# Designing an antibody Fv against a thioesterase domain-containing protein

Target, a thioesterase domain-containing protein from Actinomycetota: MANAEQPSDPPAAKPDGAALARGWLESSPFVALLGIRLERMEPDRADLSMPFSDSLPTLGDIVHGGAISSLIDTAAATAAWSGAEVPERPRASTVGLTVDFLAPARRQGLAAHARVVRRGGTGLCFCQVSVAADDGTQVALALVTYQL

Starting Fv: VH: EVQLQESGPSLVKPSQTLSLTCSVTGDSVTDDAWSWIRKFPGNKLEYMGYISVDGFTYYHPSLKSRISITRDTSKNQYYLQLNSVTTEDTATYYCASQQKMVWGAGTTVTVSS VL: DIVLTQSPATLSVTPGDSVSLSCRASQSIYSTLHWYQQKSHESPRLLIKYADELESGIPSRFSGSGSGTDFTLSINSVETEDFGMYFCQQREPFSSTFGGGTKLEIK

Backbone model:
């Protein structure tokens, strides 16, 4: 149940959330499987891409909704960490993911733009993510609740 | 039919800011993503960046410290601003629709002292 | 960045000839390649999307083929209106690259 350790701030350098997120994106087998790349990160904001590959479609040429949802989840987590300090024992998970699929993405790479719209007092992050194809088509909008 | 028209100065001095306007007709500037592309002497094309449907901007890494792309929905226009230009920025500048893949006719900008 | 290499740099042909233009990518781009035509003093015109899909309104003498790294634009029986520059484009979500172009000229 309770692991309510107070944050401590020793004089030694500590990793920040942006560094943690870069490490996870570079080392995650699932991120590599999908070809997800970090394009830009600022506090509370992350832009990721998922270039098209023949492994992403569900049937024929349409990018799988699960791949799009995975891009969204990854982008939200990155944005949530980008503005955070890393605790000594980080525990984080996606708590909720709601995706509205607005248009199909046929043989296209995708860009996800995530931003933290609110941070709660217990480490909850409420993120908004939008996804567009490289032709500019708006493919999805999402809300993600991420627990740091 | 969507049409794009670039406008702005044809001559800019080094170190100044290049500002171009793209006027969009036949479509709303909010219904597409809009890019800027330039063609250097010698026919080399460079994709400079774009502004997405939801208003986020993406810039070529070599330009990201100098470039800004913005839009004005009330005028149905979007804009390029390129700071601190040099003679190497001499090019024909095109605006383009990402979704429809339609380009303007281009405007030639010379950077010269 | 993905590099697109077009060849030849110039093709000199007589109207009625059939020609093929090459675009080669430095890594696989699957089928995400597009072809444009640009005549003097005109805006570029999209001819082919996704390697082989002819754009609406483009004459059927134009066709595209290829996937992966090697792509071809073919013009069957060149007409006088076809002379000009041809270039290929690949797009990624945050960037795009273009080939150096092929000039199709009358000889």
């Amino acid at each position: 149940m309770a692991n309510a350790e107070q944050p401590s701030d020793p004089p030694a350098a500590k990793p920040d959330g942006a560094a943690l997120a870069r490490g996870w994106l570079e080392s995650s087998p699932f991120v590599a499987l999908l070809g997800i790349r970090l394009e830009r990160m600022e506090p509370d904001r992350a832009d990721l891409s998922m270039p098209f590959s023949d492994s992403l479609p569900t049937l024929g040429d349409i990018v799988h909704g699960g791949a799009i949802s995975s891009l969204i989840d990854t982008a939200a987590a990155t944005a949530a960490w980008s503005g955070a300090e890393v605790p000594e024992r980080p525990r984080a998970s996606t708590v909720g993911l709601t995706v509205d699929f607005l248009a199909p993405a046929r043989r296209q790479g995708l860009a996800a733009h995530a931003r933290v719209v609110r941070r709660g007092g217990t480490g909850l992050c409420f993120c908004q993510v939008s996804v567009a194809a490289d032709d500019g088509t708006q493919v999805a909008l999402a809300l993600v609740t991420y627990q740091l | 039919e969507v049409q794009l028209q670039e406008s702005g100065p044809s001559l800019v001095k080094p170190s100044q800011t290049l500002s171009l306007t793209c006027s969009v007709t036949g479509d709303s500037v909010t219904d597409d993503a809009w890019s800027w592309i330039r063609k250097f002497p010698g026919n080399k094309l460079e994709y400079m960046g774009y502004i997405s449907v939801d208003g986020f901007t993406y810039y070529h890494p070599s330009l990201k410290s100098r470039i800004s792309i913005t839009r004005d929905t009330s005028k149905n226009q979007y804009y390029l601003q390129l700071n601190s230009v040099t003679t190497e920025d001499t090019a024909t500048y095109y605006c383009a629709s990402q979704q429809k893949m339609v380009w303007g006719a281009g405007t030639t900008v010379t950077v010269s002292s | 960045d993905i590099v697109l290499t077009q060849s030849p740099a110039t093709l000199s042909v007589t109207p009625g000839d059939s020609v093929s233009l090459s675009c080669r990518a430095s890594q696989s781009i699957y089928s995400t390649l597009h072809w444009y035509q640009q005549k003097s003093h005109e805006s570029p015109r999209l001819l082919i999307k996704y390697a082989d899909e002819l754009e609406s309104g483009i004459p059927s003498r134009f066709s595209g083929s290829g996937s992966g790294t090697d792509f071809t634009l073919s013009i069957n029986s060149v007409e006088t209106e076809d002379f000009g520059m041809y270039f290929c484009q690949q797009r990624e979500p945050f960037s795009s690259t273009f080939g150096g172009g092929t000039k199709l000229e009358i000889k």

The site spans target strands carrying E39, S49, A111 and H113, and loops around F52, R107 and D135. Binder residues are marked VH or VL, and unmarked residues belong to the target. Numbering is sequential along each chain. All structures and effects on binding are computed, judged from a predicted interface rather than measured. Each mutant is made from the baseline, the best design so far, and compared with it.

## The CDR3 loops and their flanks

What follows from VH Q99L + VL P93L? VH Q99 hydrogen-bonds to T137 and, backbone to backbone, to D135, while VL P93 rests against S49, G109, L110 and A111.

The pair is predicted to be strongly damaging, and no reliable pose emerges. Leucine lacks both glutamine's amide and proline's rigid ring, and either loss could be responsible.

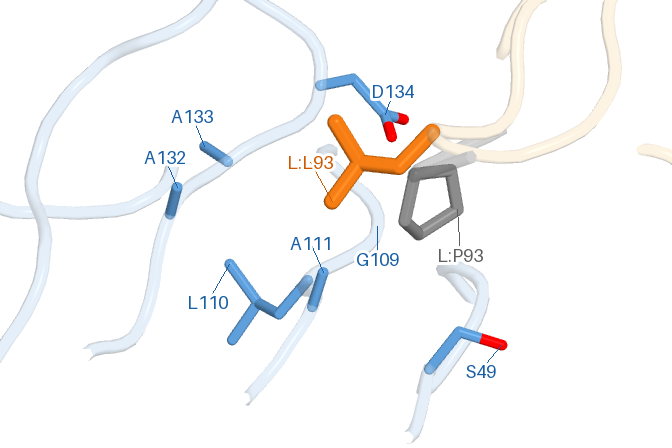
VL P93L is shown near S49, G109 and A111, with the old side chain gray, the new one orange and target residues blue. Only one of the repeated predictions is pictured each time, with dashes for its possible hydrogen bonds; the text follows the consensus of the predictions, so the two can differ.

VL Y50 lies against R107 and Q108. How does VL Y50K fare?

It is predicted to be damaging. The Fv cannot be placed with confidence, plausibly because lysine removes an aromatic surface and brings positive charge toward R107.

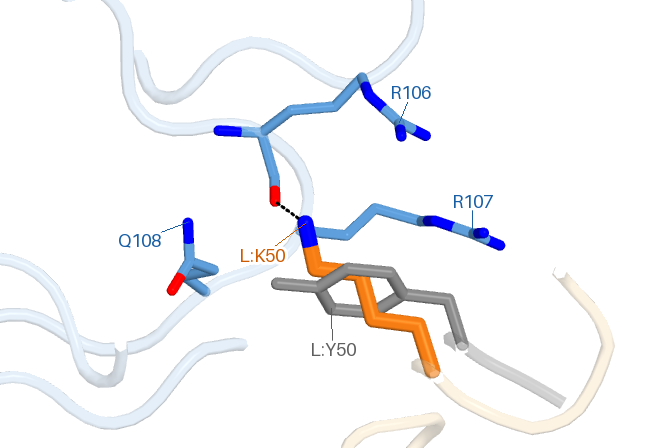
VL Y50K is shown beside R106, R107 and Q108.

What does VH D54L + VL R91G do, given that the aspartate hydrogen-bonds to S130 and the arginine contacts D135?

This mutant is predicted to be severely damaging, with no dependable pose. Losing either polar side chain could matter, as could glycine's added flexibility.

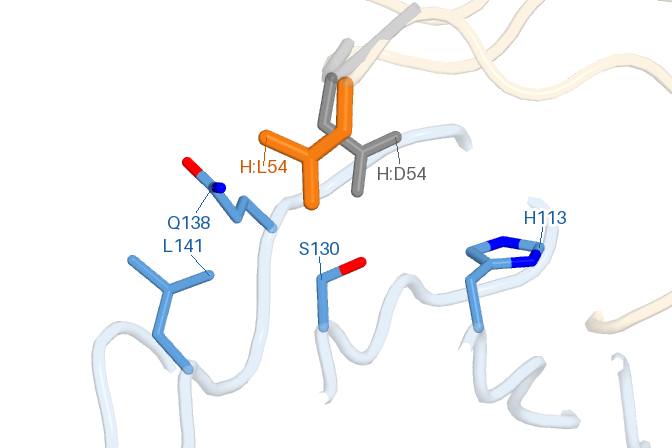
VH D54L is overlaid on the baseline pose near H113, S130 and Q138.

## Around target R107

VL T32 touches F52. What happens with the longer side chain of VL T32Q?

The substitution is predicted to be advantageous and joins the baseline. Glutamine keeps the F52 contact and hydrogen-bonds to the R107 backbone, while VH V53 meets G136. These gains apparently outweigh the loss of the VL S31 bond to R107 and of some packing by VL Y50 and VL R91.

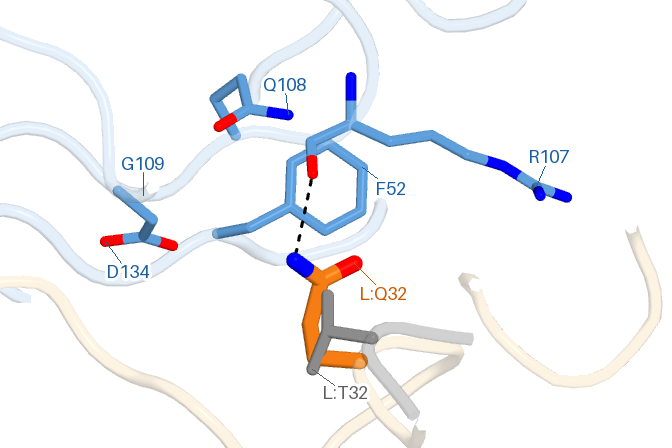
VL T32Q is shown with F52, R107 and Q108.

VL Y50 now hydrogen-bonds to R107 and Q108, and VL D52 forms a salt bridge with R107. What is the effect of VL Y50D + VL D52E?

Together they are predicted to be strongly damaging, and no trustworthy complex results. Acids might seem to suit an arginine, but charge may not replace the ring's packing, and the longer glutamate may misalign the bridge.

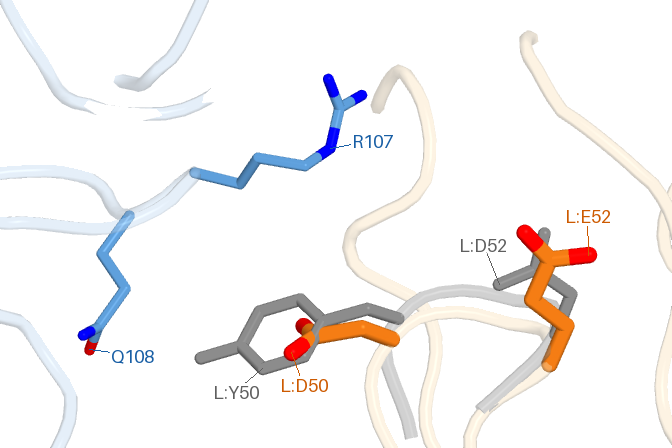
VL Y50D + VL D52E is shown beside R107 and Q108.

## The target strands and neighboring loops

VH F56 leans on H113, and VL P93 nestles among S49, P51, G109, L110, A111 and D134. How does VH F56Y + VL P93S compare with the baseline?

The combination is predicted to be highly damaging and leaves the pose uncertain. Serine may loosen a loop that proline holds in shape, though this mutant alone cannot separate the substitutions.

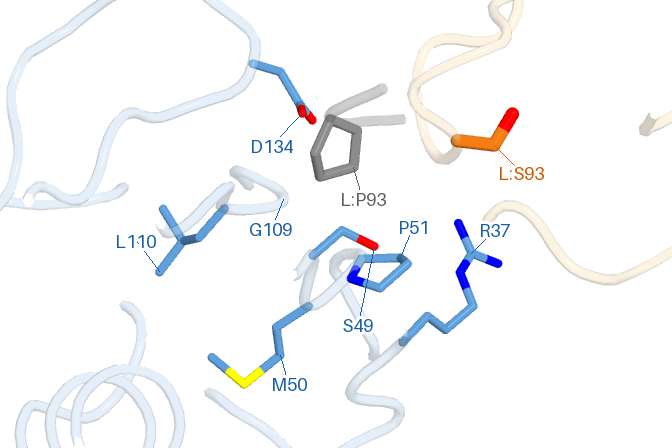
VL P93S is overlaid on the baseline pose near S49, P51 and G109.

VL R91 now only grazes D134 and D135. What comes of VL R91Y?

Tyrosine is predicted to be strongly damaging, with no reliable placement of the Fv. The sparse contacts do not explain this, though arginine's charge may complement the two aspartates from a distance.

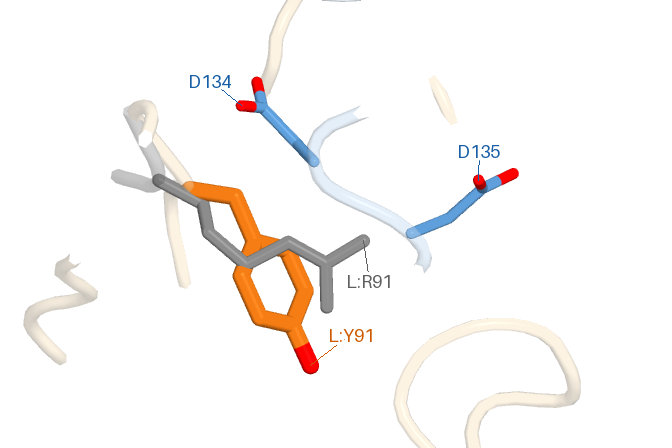
VL R91Y is shown with D134 and D135.

What about VL Y50E + VL F94Y? VL Y50 engages R107 and Q108, and VL F94 covers E39, D47, S49, A111 and H113.

This pair is predicted to be damaging. The glutamate only brushes R107, and the new tyrosine retains just E39 and A111. VL R91 gains packing on D134 and D135, but other contacts go, including the VH T57 backbone bond to R40. Poorer packing at either substituted position could be the cause.

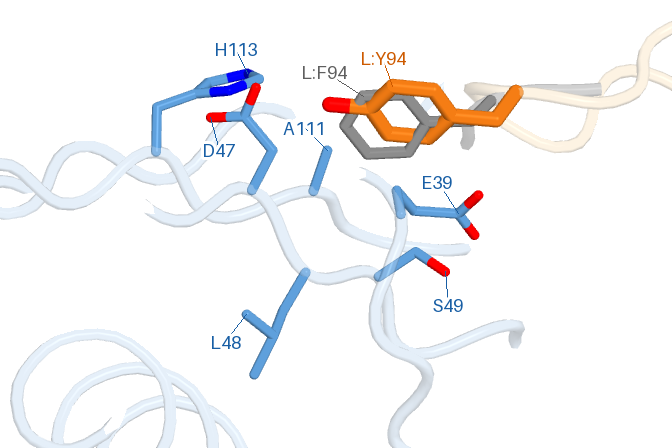
VL F94Y is shown against E39, S49, A111 and H113.

VH F56 touches H113, while VH Q98 contacts D135 and hydrogen-bonds to the D134 backbone. Where does VH F56Y + VH Q98L lead?

It is predicted to be tolerated, with no clear gain, so the baseline stays. Tyrosine keeps H113 and leucine keeps D135. The bond to D134 disappears, as do those from VH D54 to S130 and VH Q99 to T137, suggesting that these bonds are dispensable here. The result also points to VL P93S as the likelier problem in the earlier pairing with VH F56Y.

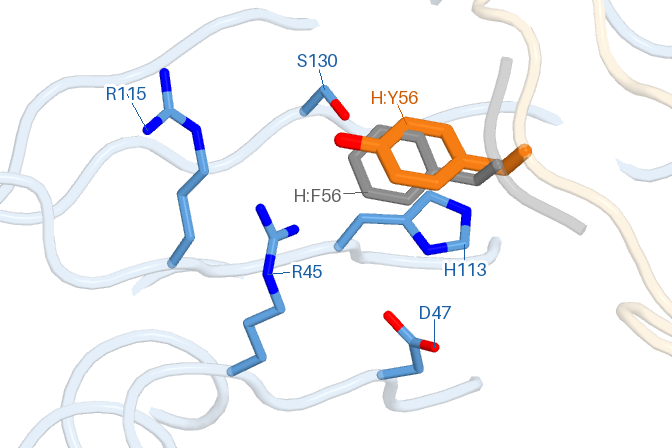
VH F56Y is shown near D47, H113 and R115.

What do two leucines, VH D54L + VL F94L, do in place of the S130 hydrogen bond and the ring spanning the strands?

They are predicted to be severely damaging, and no convincing pose is found. Both mutants containing VH D54L fare badly, which casts suspicion on it, but neither isolates it.

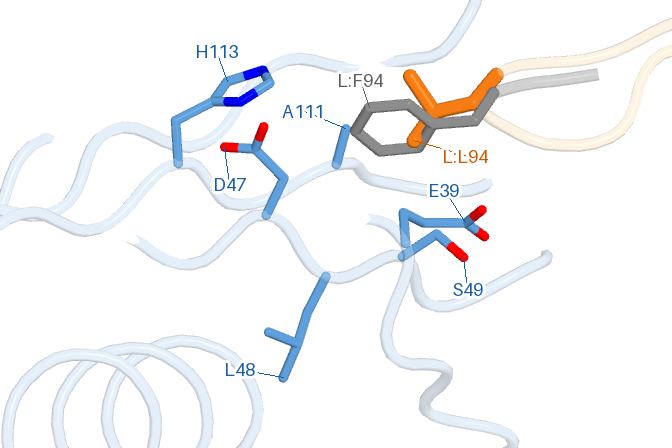
VL F94L is shown with E39, S49, A111 and H113.

VL Q32 touches F52 and bonds to the R107 backbone. How does another amide, VL Q32N, behave?

This small change is predicted to be strongly damaging, leaving no dependable pose. Asparagine is probably too short for the backbone bond. Reach cannot be the whole explanation, however, since the original threonine supports a pose without that bond.

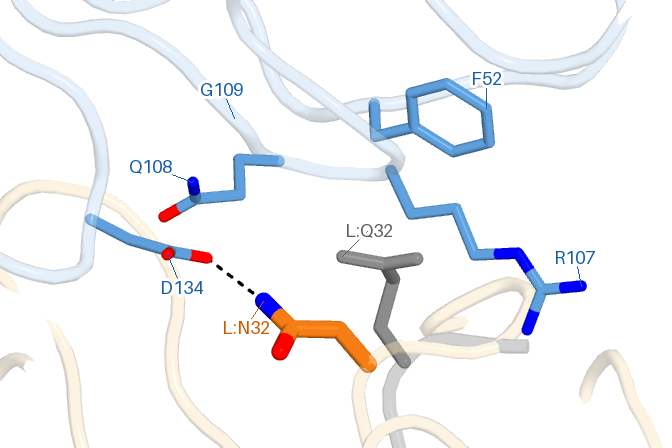
VL Q32N is shown near F52, R107 and Q108.

What happens when VL F94M puts a flexible side chain where the ring meets E39, D47, S49, A111 and H113?

Methionine is predicted to be tolerated, but it is not carried forward. It holds E39 and A111, and VL P93 loses A111. New packing by VH F56 against R40 and D47 may compensate.

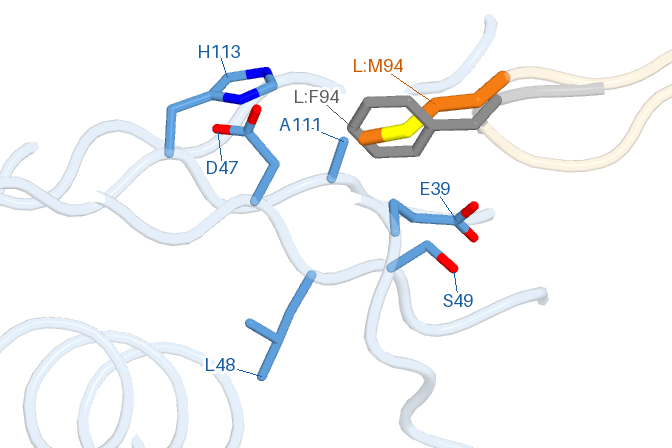
VL F94M is shown beside E39, D47 and A111.

VH Y58 makes only glancing contact with E39. What does VH Y58P change?

The substitution is predicted to be tolerated, and the baseline stands. Proline makes no lasting target contact, and VH V53 loses G136. The tyrosine seems to contribute little in this setting.

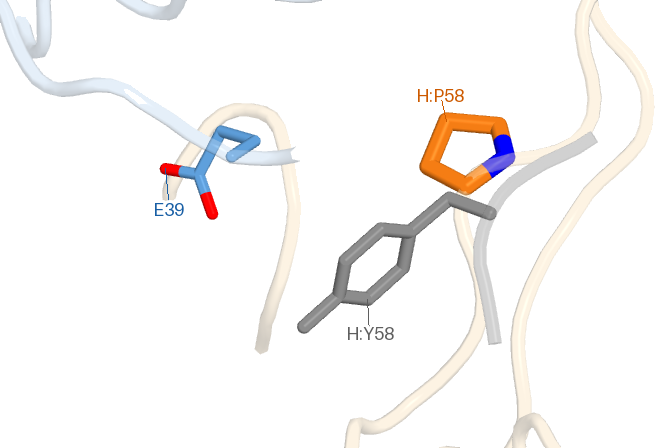
VH Y58P is shown with E39.

How does VH Q99H + VL P93S fare, replacing the glutamine at D135 and T137 and the proline beside G109 and L110?

The mutant is predicted to be highly damaging, and its pose is unresolved. Every mutant lacking VL P93 suffers greatly, suggesting that the proline matters, although histidine may share the blame here.

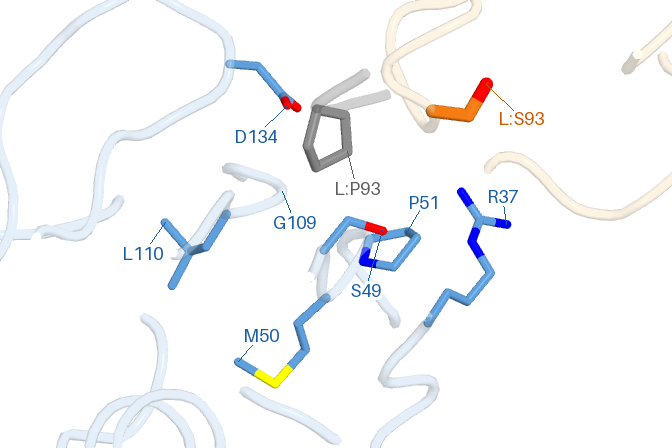
VL P93S is overlaid on the baseline pose beside G109, L110 and D134.

## Beside target H113 and F52

VH S52 has no consistent target contact. What does VH S52D bring?

Aspartate is predicted to be advantageous and enters the baseline. It only skims H113 and A132, but VH V53 gains Q138, and VH Y58 meets A111 and hydrogen-bonds to H113. The VH D54 bond to S130 and the VL Y50 backbone bond to R107 are lost. The benefit may be indirect, arising from a shift in VH CDR2.

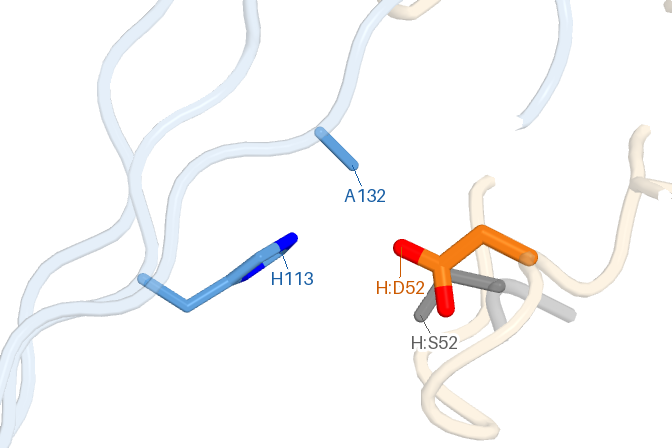
VH S52D is shown near H113 and A132.

VH F56 rests on H113, and VL E92 forms a salt bridge with R37. What results from VH F56Y + VL E92Q?

The pair is predicted to be advantageous, and both substitutions are kept. Tyrosine stays on H113, while glutamine trades the bridge for packing on P51 and F52 and a hydrogen bond to the F52 backbone. VL Y50 regains its backbone bond to R107, though some strand packing is lost and VL E53 approaches the like-charged D61. The new contacts suggest a role for glutamine, but it is never tested alone.

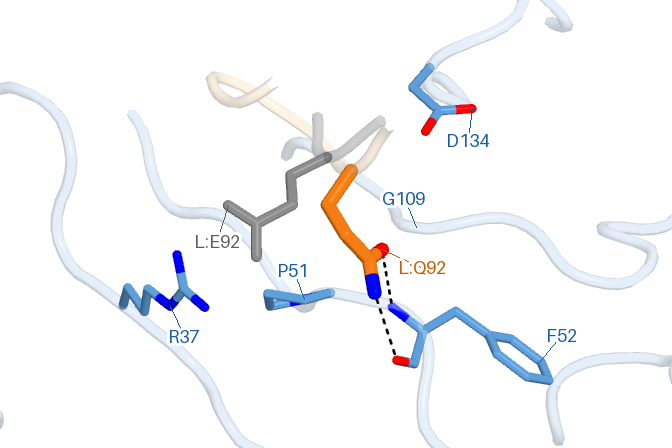
VL E92Q is shown with R37, P51 and F52.

## The whole interface

The best design carries VH S52D + VH F56Y + VL T32Q + VL E92Q. It is predicted to bind far better than the start, with moderate confidence in the modelled interface.

Its sequence: VH: EVQLQESGPSLVKPSQTLSLTCSVTGDSVTDDAWSWIRKFPGNKLEYMGYIDVDGYTYYHPSLKSRISITRDTSKNQYYLQLNSVTTEDTATYYCASQQKMVWGAGTTVTVSS VL: DIVLTQSPATLSVTPGDSVSLSCRASQSIYSQLHWYQQKSHESPRLLIKYADELESGIPSRFSGSGSGTDFTLSINSVETEDFGMYFCQQRQPFSSTFGGGTKLEIK

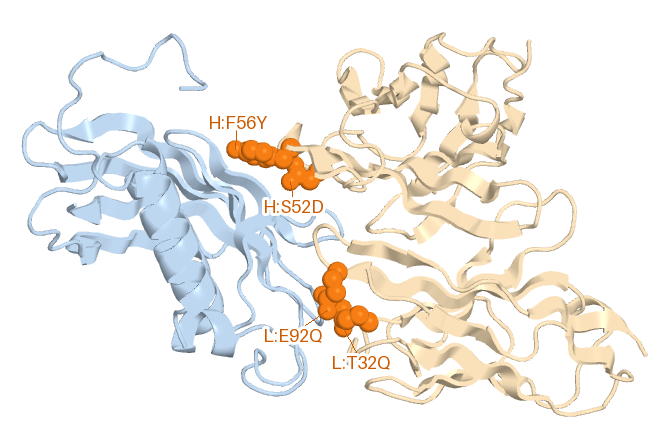
The final complex is shown with the target pale blue, the binder pale orange and the substituted side chains as orange spheres.

The predictions favor neutral amides that reach the target's loop backbone: VL Q32 at R107 and, less certainly, VL Q92 at F52. They also favor aspartate at VH 52, and keeping VL Y50 against R107, flanked by the salt bridges of VL D52 and VL E53. Over the strands, they support compact VL P93, phenylalanine or methionine at VL 94, and an aromatic ring at VH 56. Near D135, they support keeping VL R91 and probably VH Q99.

The clearest substitutions to avoid are VL Q32N, VL R91Y and VL Y50K. Acids at VL 50 and replacements of VL P93, VH Q99 or VH D54 are also disfavored in the predictions, though only on evidence from paired substitutions.